Client: My target is Pleckstrin homology domain-containing family J member 1: MRYNEKELRALSRQPAEMAAELGMRGPKKGSVVKRRLVKLVVNFLFYFRTDEAEPLGALLLERCRVSQEEPSAFSISFLEDPERKYHFECCGQEQCQAWVEALRRARWGSDSLEVMSICGKASSSTGMRSRR

The starting design is a 94-residue minibinder: DLSFLDLSPESLFLMALRALVYGNRGLRRFLYAYFKDNFSSREYRRFKRFMKALRRALREARANGGSAEAKRRFRRAARRLRRFLEELYRRRQQ

Folding the sequences together gives this model.
Amino acid sequence: MRYNEKELRALSRQPAEMAAELGMRGPKKGSVVKRRLVKLVVNFLFYFRTDEAEPLGALLLERCRVSQEEPSAFSISFLEDPERKYHFECCGQEQCQAWVEALRRARWGSDSLEVMSICGKASSSTGMRSRR
Amino acid sequence: DLSFLDLSPESLFLMALRALVYGNRGLRRFLYAYFKDNFSSREYRRFKRFMKALRRALREARANGGSAEAKRRFRRAARRLRRFLEELYRRRQQ
Repeated sequence: MRYNEKELRALSRQPAEMAAELGMRGPKKGSVVKRRLVKLVVNFLFYFRTDEAEPLGALLLERCRVSQEEPSAFSISFLEDPERKYHFECCGQEQCQAWVEALRRARWGSDSLEVMSICGKASSSTGMRSRR
Repeated sequence: DLSFLDLSPESLFLMALRALVYGNRGLRRFLYAYFKDNFSSREYRRFKRFMKALRRALREARANGGSAEAKRRFRRAARRLRRFLEELYRRRQQ
């Protein structure tokens, strides 16, 4: 089970669904909030130093919880590792709500039918099956 | 840290759909490299065939006047790709 670091770095340079400079703090005790460029690409959340093109790291948004902690702050925690919690600070409530919504959709929780809706109203097929 | 990340069948399926729907070249390259590095040549060729079938079905579903039949073919192709990915992971656990 290998991971291609080169291709992931290339992916981090692709157009993002959402990107912004946010305050970010990792899970390590004693860490402080720092400014990071944060980019959402599919279900990867990349974060960068603001003056560098190479990512510091990425979060794979699987089996995670996205919580709005305060009007302009949210967190991402991982169900199988509660100590692994990342804190983010937005510039306002509207931005925070937009990020929380986008991150929750990215977990796949918005369903596999997003693509089906692009092709029309195929996304309602699940309800039709239950009516058989 | 970017050095090691296991991808689930759900993540691979989501990425495949987005790569095709949005024409994301970087995401497509990532997926194909990931498959080439982590699966056999035969499995990689099968993955490519499923992706080709899904891309063709998407093109037909998008065509001017796309029919209900074309949309059903797209859903079937997507379902077949998902099942293939799930089967691959099940086999590797044994």

Where does it sit?

Consultant: Its opening loop and first two helices cover target Leu8, Leu11, Val42, Phe44 and Leu60, while its fourth helix meets target Val115, Met116 and Cys119. All structures and outcomes here are computed predictions, not measurements. Each candidate modifies the template, the best design so far.

Client: What happens with Leu2 to Tyr, Phe13 to Tyr, Val21 to Thr and Asp37 to Gln in the binder?

Consultant: This candidate is a better predicted binder and becomes the template. In the opening loop, Tyr2 keeps target Leu8 and Gly57, trading other contacts for target Tyr3 and Ala58. On helix 2, the longer Gln37 hydrogen-bonds to target Asn4 and the target's Tyr3 backbone, where aspartate hardly reached. Positions 13 and 21 make little or no contact, but the pose shifts and no replacement can be credited alone.

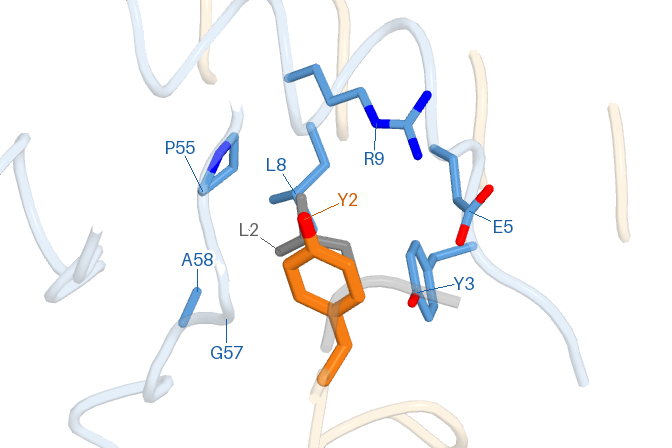
Leu2 to Tyr near target Tyr3, Leu8 and Ala58, with the old side chain gray, the new orange and target residues blue. Only one of the repeated predictions is pictured each time, with dashes for its possible hydrogen bonds; a bond that most other predictions lack is treated as absent in the text.

Client: And Tyr2 to Ile, Tyr34 to Phe, Ala61 to Thr and Arg82 to Asp?

Consultant: Predicted binding is weaker. Ile2 loses target Tyr3 and Leu8, whereas Phe34 keeps its neighbors and Thr61 gains target Ile118. The ring's reach at position 2 may be what is missed.

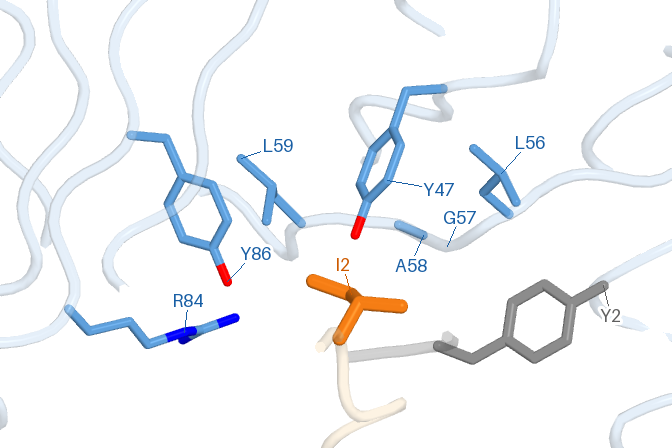
Tyr2 to Ile near target Gly57 and Ala58, with the old binder overlaid on the new pose.

Client: What about Tyr2 back to Leu, with Asp6 to Asn?

Consultant: It comes out about level in the prediction, so the template stays. Leu2 exchanges target Tyr3 and Ala58 for target Glu5 and Pro55, and Asn6 hydrogen-bonds to the backbone of target Met1. Gains and losses may cancel in the shifted pose.

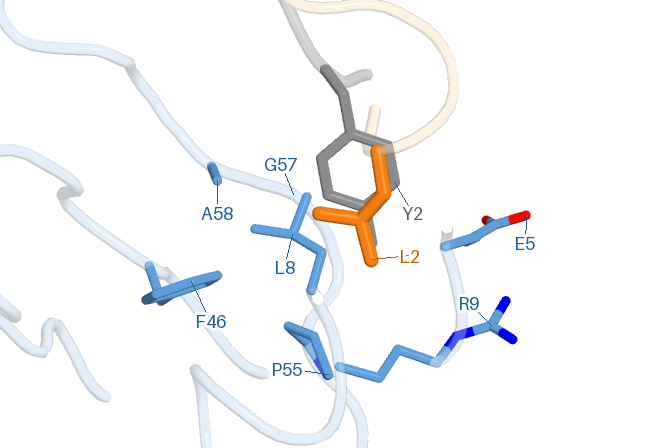
Tyr2 to Leu near target Glu5, Leu8 and Pro55.

Client: Leu5 to Thr, Arg29 to Lys and Ala61 to Lys?

Consultant: Predicted binding is essentially unchanged, and the template stands. Positions 5 and 61 only graze the target before and after. Lys29 loses arginine's salt bridge to target Glu7, suggesting that pairing is dispensable here.

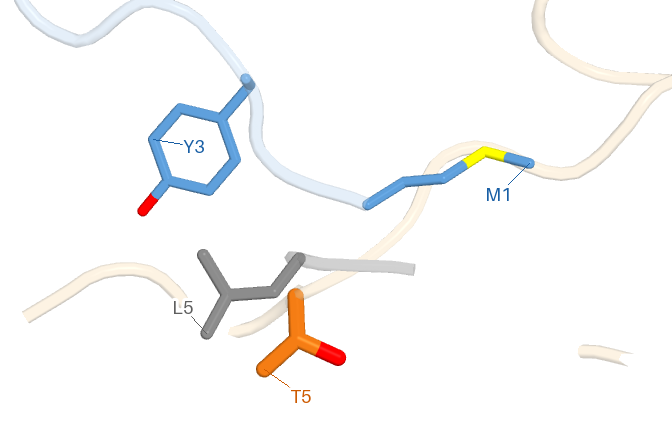
Leu5 to Thr beside target Met1 and Tyr3.

Client: How about Asp6 to Asn, Leu7 to Phe and Leu12 to Val?

Consultant: This candidate comes out far ahead in the prediction and is the new template. Loop residue Leu7 merely brushed target Leu60, but Phe7 lies against target Tyr3, Phe44 and Leu60. A broad ring suits that aromatic, oily patch. Asn6 makes little contact and Val12 nothing steady, so Phe7 is the likeliest cause, though it is not isolated and the pose moves.

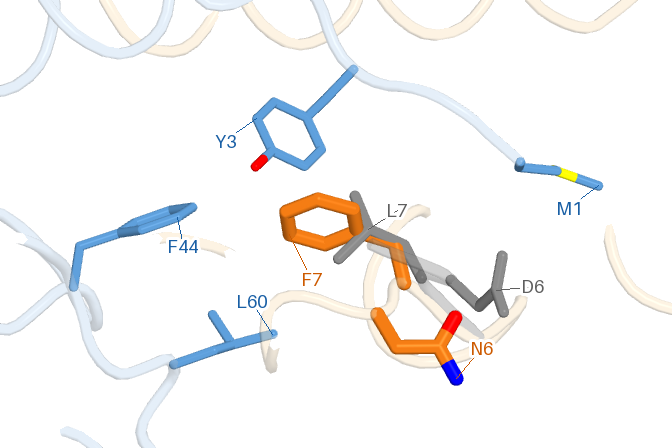
Leu7 to Phe and Asp6 to Asn with target Met1, Tyr3, Phe44 and Leu60.

Client: Asn24 to Met, Gly26 to Ala and Arg92 to Asn?

Consultant: That is a much poorer predicted binder. Loop position 24 loses target Val42, as does nearby binder Leu27, and position 92 on helix 4 releases target Met1. Ala26 gains target Gln14, apparently too little compensation for those nonpolar contacts.

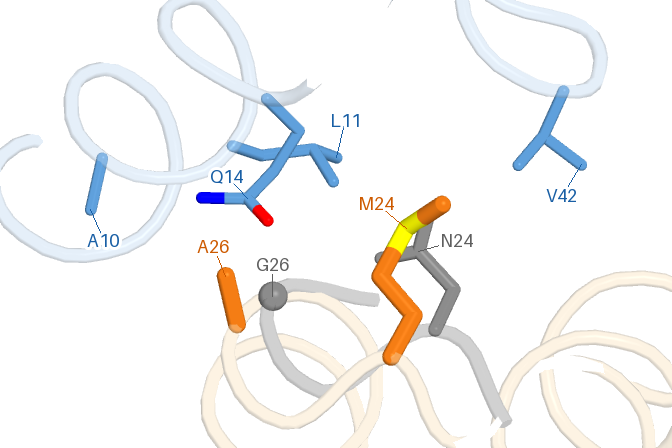
Asn24 to Met and Gly26 to Ala near target Leu11, Gln14 and Val42.

Client: What do Asp1 to Val, Ser11 to Asn and Tyr89 to Arg do?

Consultant: They are predicted to destabilize the complex greatly. Position 1 loses its backbone hydrogen bond to target Leu56, perhaps loosening the loop from that strand. Asn11 switches its hydrogen bond from target Glu62 to target Asn43, and Arg89 gives up the ring's contact with target Met1.

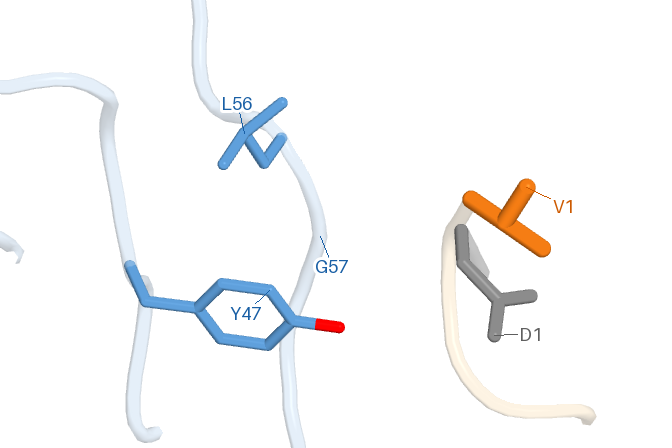
Asp1 to Val beside target Tyr47, Leu56 and Gly57.

Client: Tyr2 to Leu, Met15 to Val, Thr21 to Val and Tyr22 to Asp?

Consultant: By the model, this candidate is far less likely to bind. Leu2 loses target Tyr3, Pro55 and Ala58, and Val21 lacks the hydroxyl that bonded to target Ser117. Leu2 appeared in a level candidate earlier, so the other replacements or the altered pose may matter.

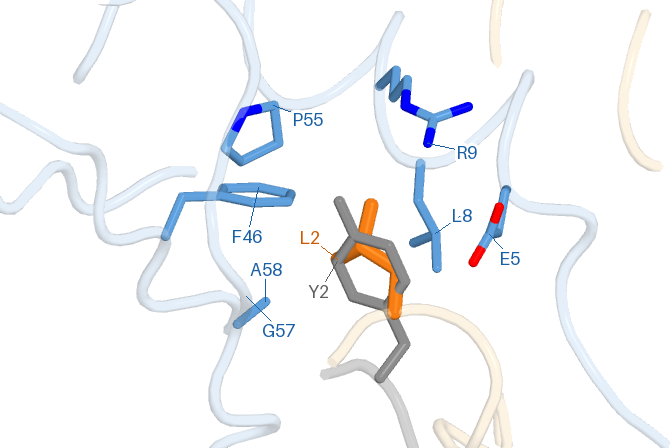
Tyr2 to Leu near target Glu5, Leu8 and Gly57.

Client: And Phe7 to Ile, Arg29 to Tyr and Arg62 to Tyr?

Consultant: Predicted binding is much weaker. Ile7 retains only target Leu60, suggesting that a short, branched side chain cannot span the patch. The arginines' salt bridge to target Glu7 and hydrogen bond to the target's Ser117 backbone also disappear.

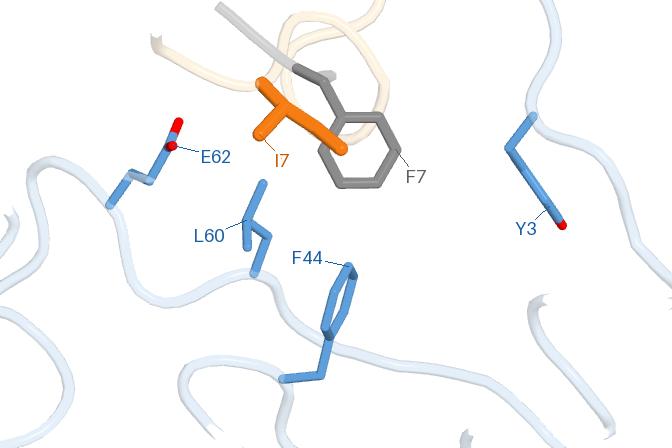
Phe7 to Ile with target Tyr3, Phe44 and Leu60.

Client: Phe7 to Met, Glu10 to Lys and Tyr22 to Arg?

Consultant: It falls far behind in the prediction. Met7 keeps target Phe44 and Leu60 but misses target Tyr3, and Lys10 loses a hydrogen bond to target Ser110. New salt bridges from Arg22 to target Glu17 and Glu114 do not rescue the candidate.

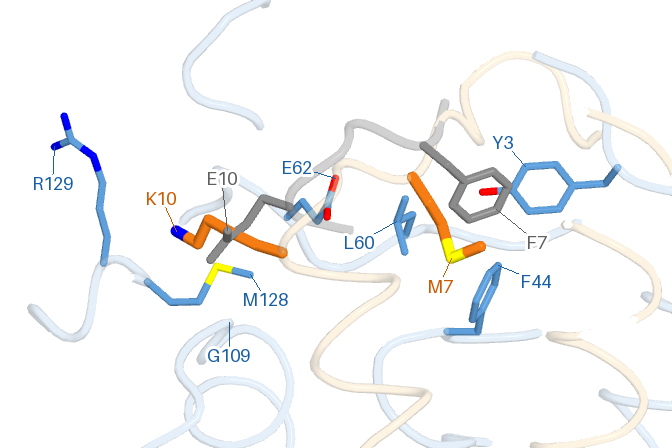
Phe7 to Met and Glu10 to Lys with target Tyr3, Phe44, Leu60 and Gly109.

Client: What about Tyr34 to Ser and Ala61 to Val?

Consultant: The pair is predicted to stabilize the complex, and both enter the template. On helix 2, Ser34 keeps target Met1 and Tyr3, drops target Arg2 and hydrogen-bonds to the backbone of target Asn4. Removing bulk may let the target's first residues settle closer, since binder Phe7 and Val12 now meet target Met1. On helix 3, Val61 touches target Ile118 as alanine did and may also contribute.

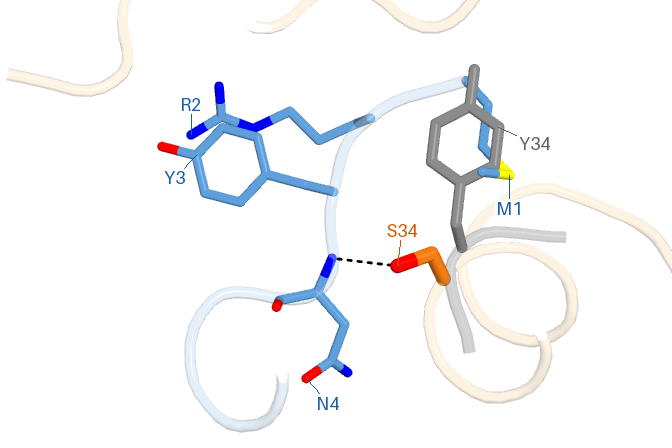
Tyr34 to Ser beside target Met1, Arg2, Tyr3 and Asn4.

Client: Leu5 to Ile and Ser11 to Ala?

Consultant: This is a poorer predicted binder. Ile5 trades target Leu8 and Leu60 for target Phe44, while Ala11 on helix 1 has no hydroxyl to bond with target Glu62. Either loss could account for it.

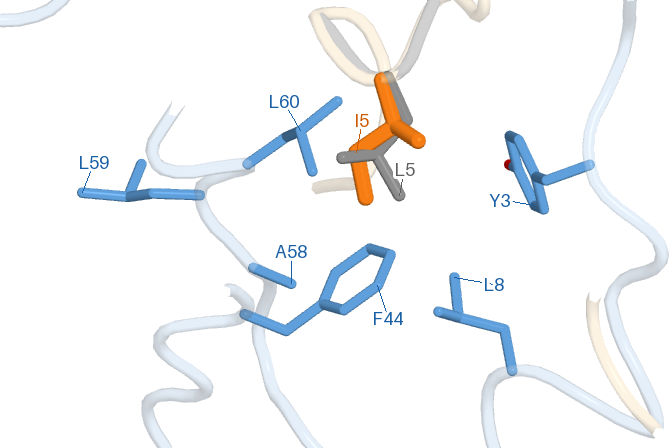
Leu5 to Ile among target Tyr3, Leu8, Phe44 and Leu60.

Client: How do Leu14 to Gln, Phe30 to Trp and Phe35 to Leu fare?

Consultant: They leave predicted binding far weaker. Trp30 keeps the old ring's partners and adds a hydrogen bond to the target's Asn4 backbone. However, Gln14 loses target Ser110, Leu35 loses target Met1, and binder Phe7's backbone bond to that methionine breaks. A disturbed fit around the start of the target chain is plausible.

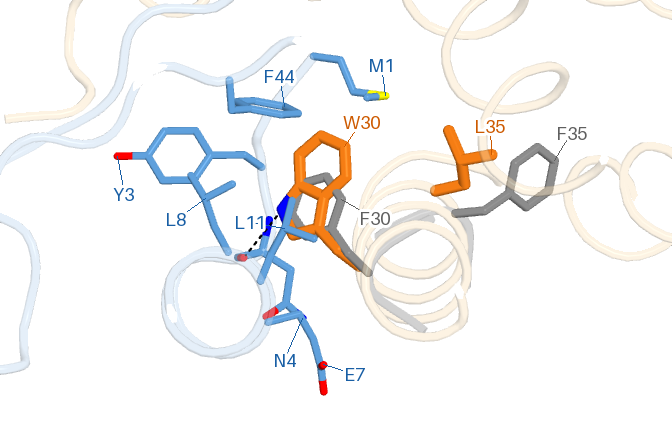
Phe30 to Trp and Phe35 to Leu with target Met1, Tyr3, Asn4 and Phe44.

Client: Ser11 to Arg and Leu27 to Tyr?

Consultant: The prediction is about even, so neither is kept. Arg11 gives up the bond to target Glu62 and rests on target Leu60. Where Leu27 met only target Val42, Tyr27 adds target Leu11, Asn43 and Phe44, hydrogen-bonding to the asparagine. That wider coverage may offset the lost bond.

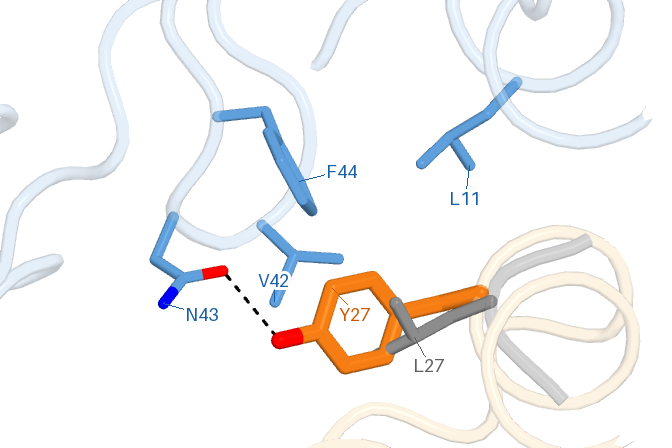
Leu27 to Tyr among target Leu11, Val42, Asn43 and Phe44.

Client: Leu14 to Thr, Gln37 to Tyr and Phe39 to Trp?

Consultant: The model makes this candidate much less likely to bind. Tyr37 forfeits glutamine's hydrogen bonds to target Tyr3 and Asn4, and Trp39 only skims target Met1, which phenylalanine lay against. The larger side chains may fit poorly here, outweighing Thr14's new hydrogen bond to target Ser110.

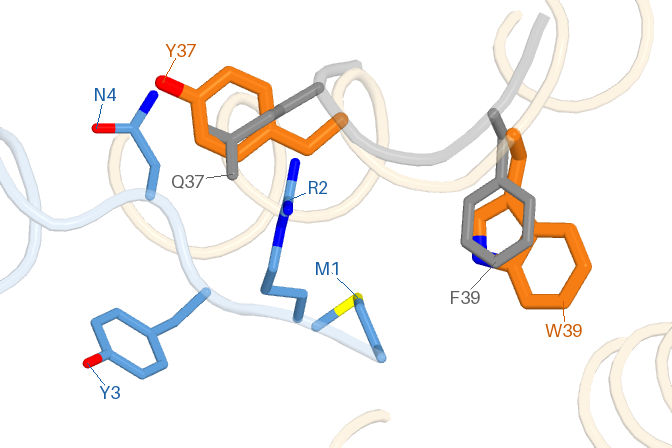
Gln37 to Tyr and Phe39 to Trp beside target Met1, Arg2, Tyr3 and Asn4.

Client: And Leu27 to Ala, Lys71 to Glu and Arg75 to Ile?

Consultant: It is a far poorer predicted binder. Little Ala27 scarcely reaches target Val42. On helix 4, Glu71 loses target Ile118, as does binder Val61, and position 75 moves from target Cys119 to target Met116. Thinner nonpolar contact in both regions is a likely explanation.

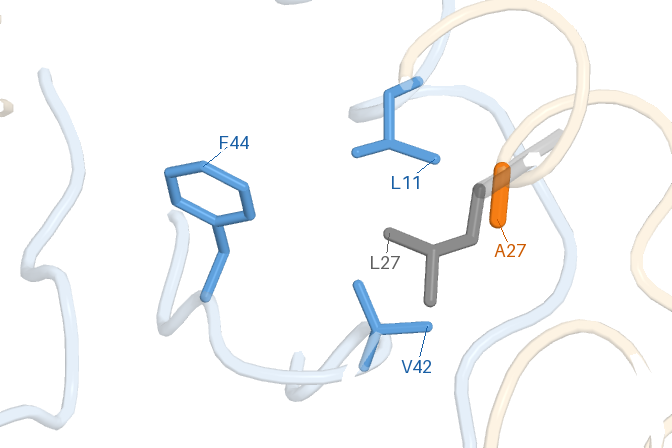
Leu27 to Ala near target Leu11, Val42 and Phe44.

Client: Which design is best overall?

Consultant: The template carrying Tyr2, Asn6, Phe7, Val12, Tyr13, Thr21, Ser34, Gln37 and Val61. It is a far better predicted binder than the start, with a confidently modelled interface: DYSFLNFSPESVYLMALRALTYGNRGLRRFLYASFKQNFSSREYRRFKRFMKALRRALREVRANGGSAEAKRRFRRAARRLRRFLEELYRRRQQ

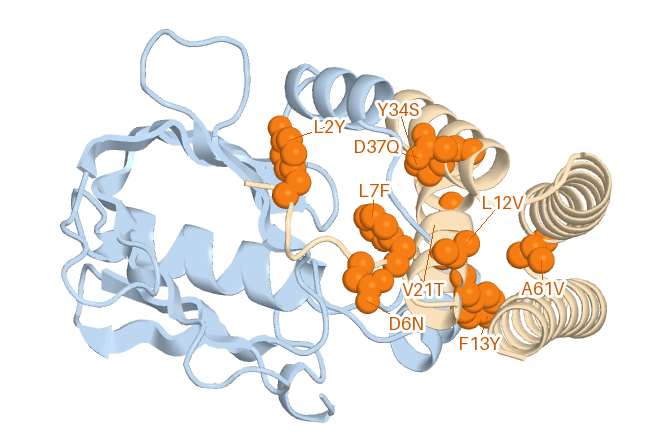
The final complex, with the target pale blue, the binder pale orange and side chains changed from the start as orange spheres.

Client: So what does this target want from a binder?

Consultant: The predictions favor an opening loop that covers target Tyr3, Leu8, Phe44 and Leu60, using aromatic rings at binder positions 2 and 7 and leucine at 5, while Asp1 pairs its backbone with the target's strand. Around the target's first four residues, they favor a binder with small, polar Ser34, hydrogen-bonding Gln37 and the aromatics Phe30, Phe35, Phe39 and Tyr89. Elsewhere they favor Ser11's hydroxyl facing target Glu62, a sizeable side chain at 27 against target Val42, and binder Val61 and Lys71 against target Ile118.

They disfavor candidates with aliphatic replacements at binder position 7, bulkier residues at 37 and 39, or lost contact with target Met1, and extra salt bridges are no dependable substitute. Because the replacements come in groups, each single-position preference remains an inference.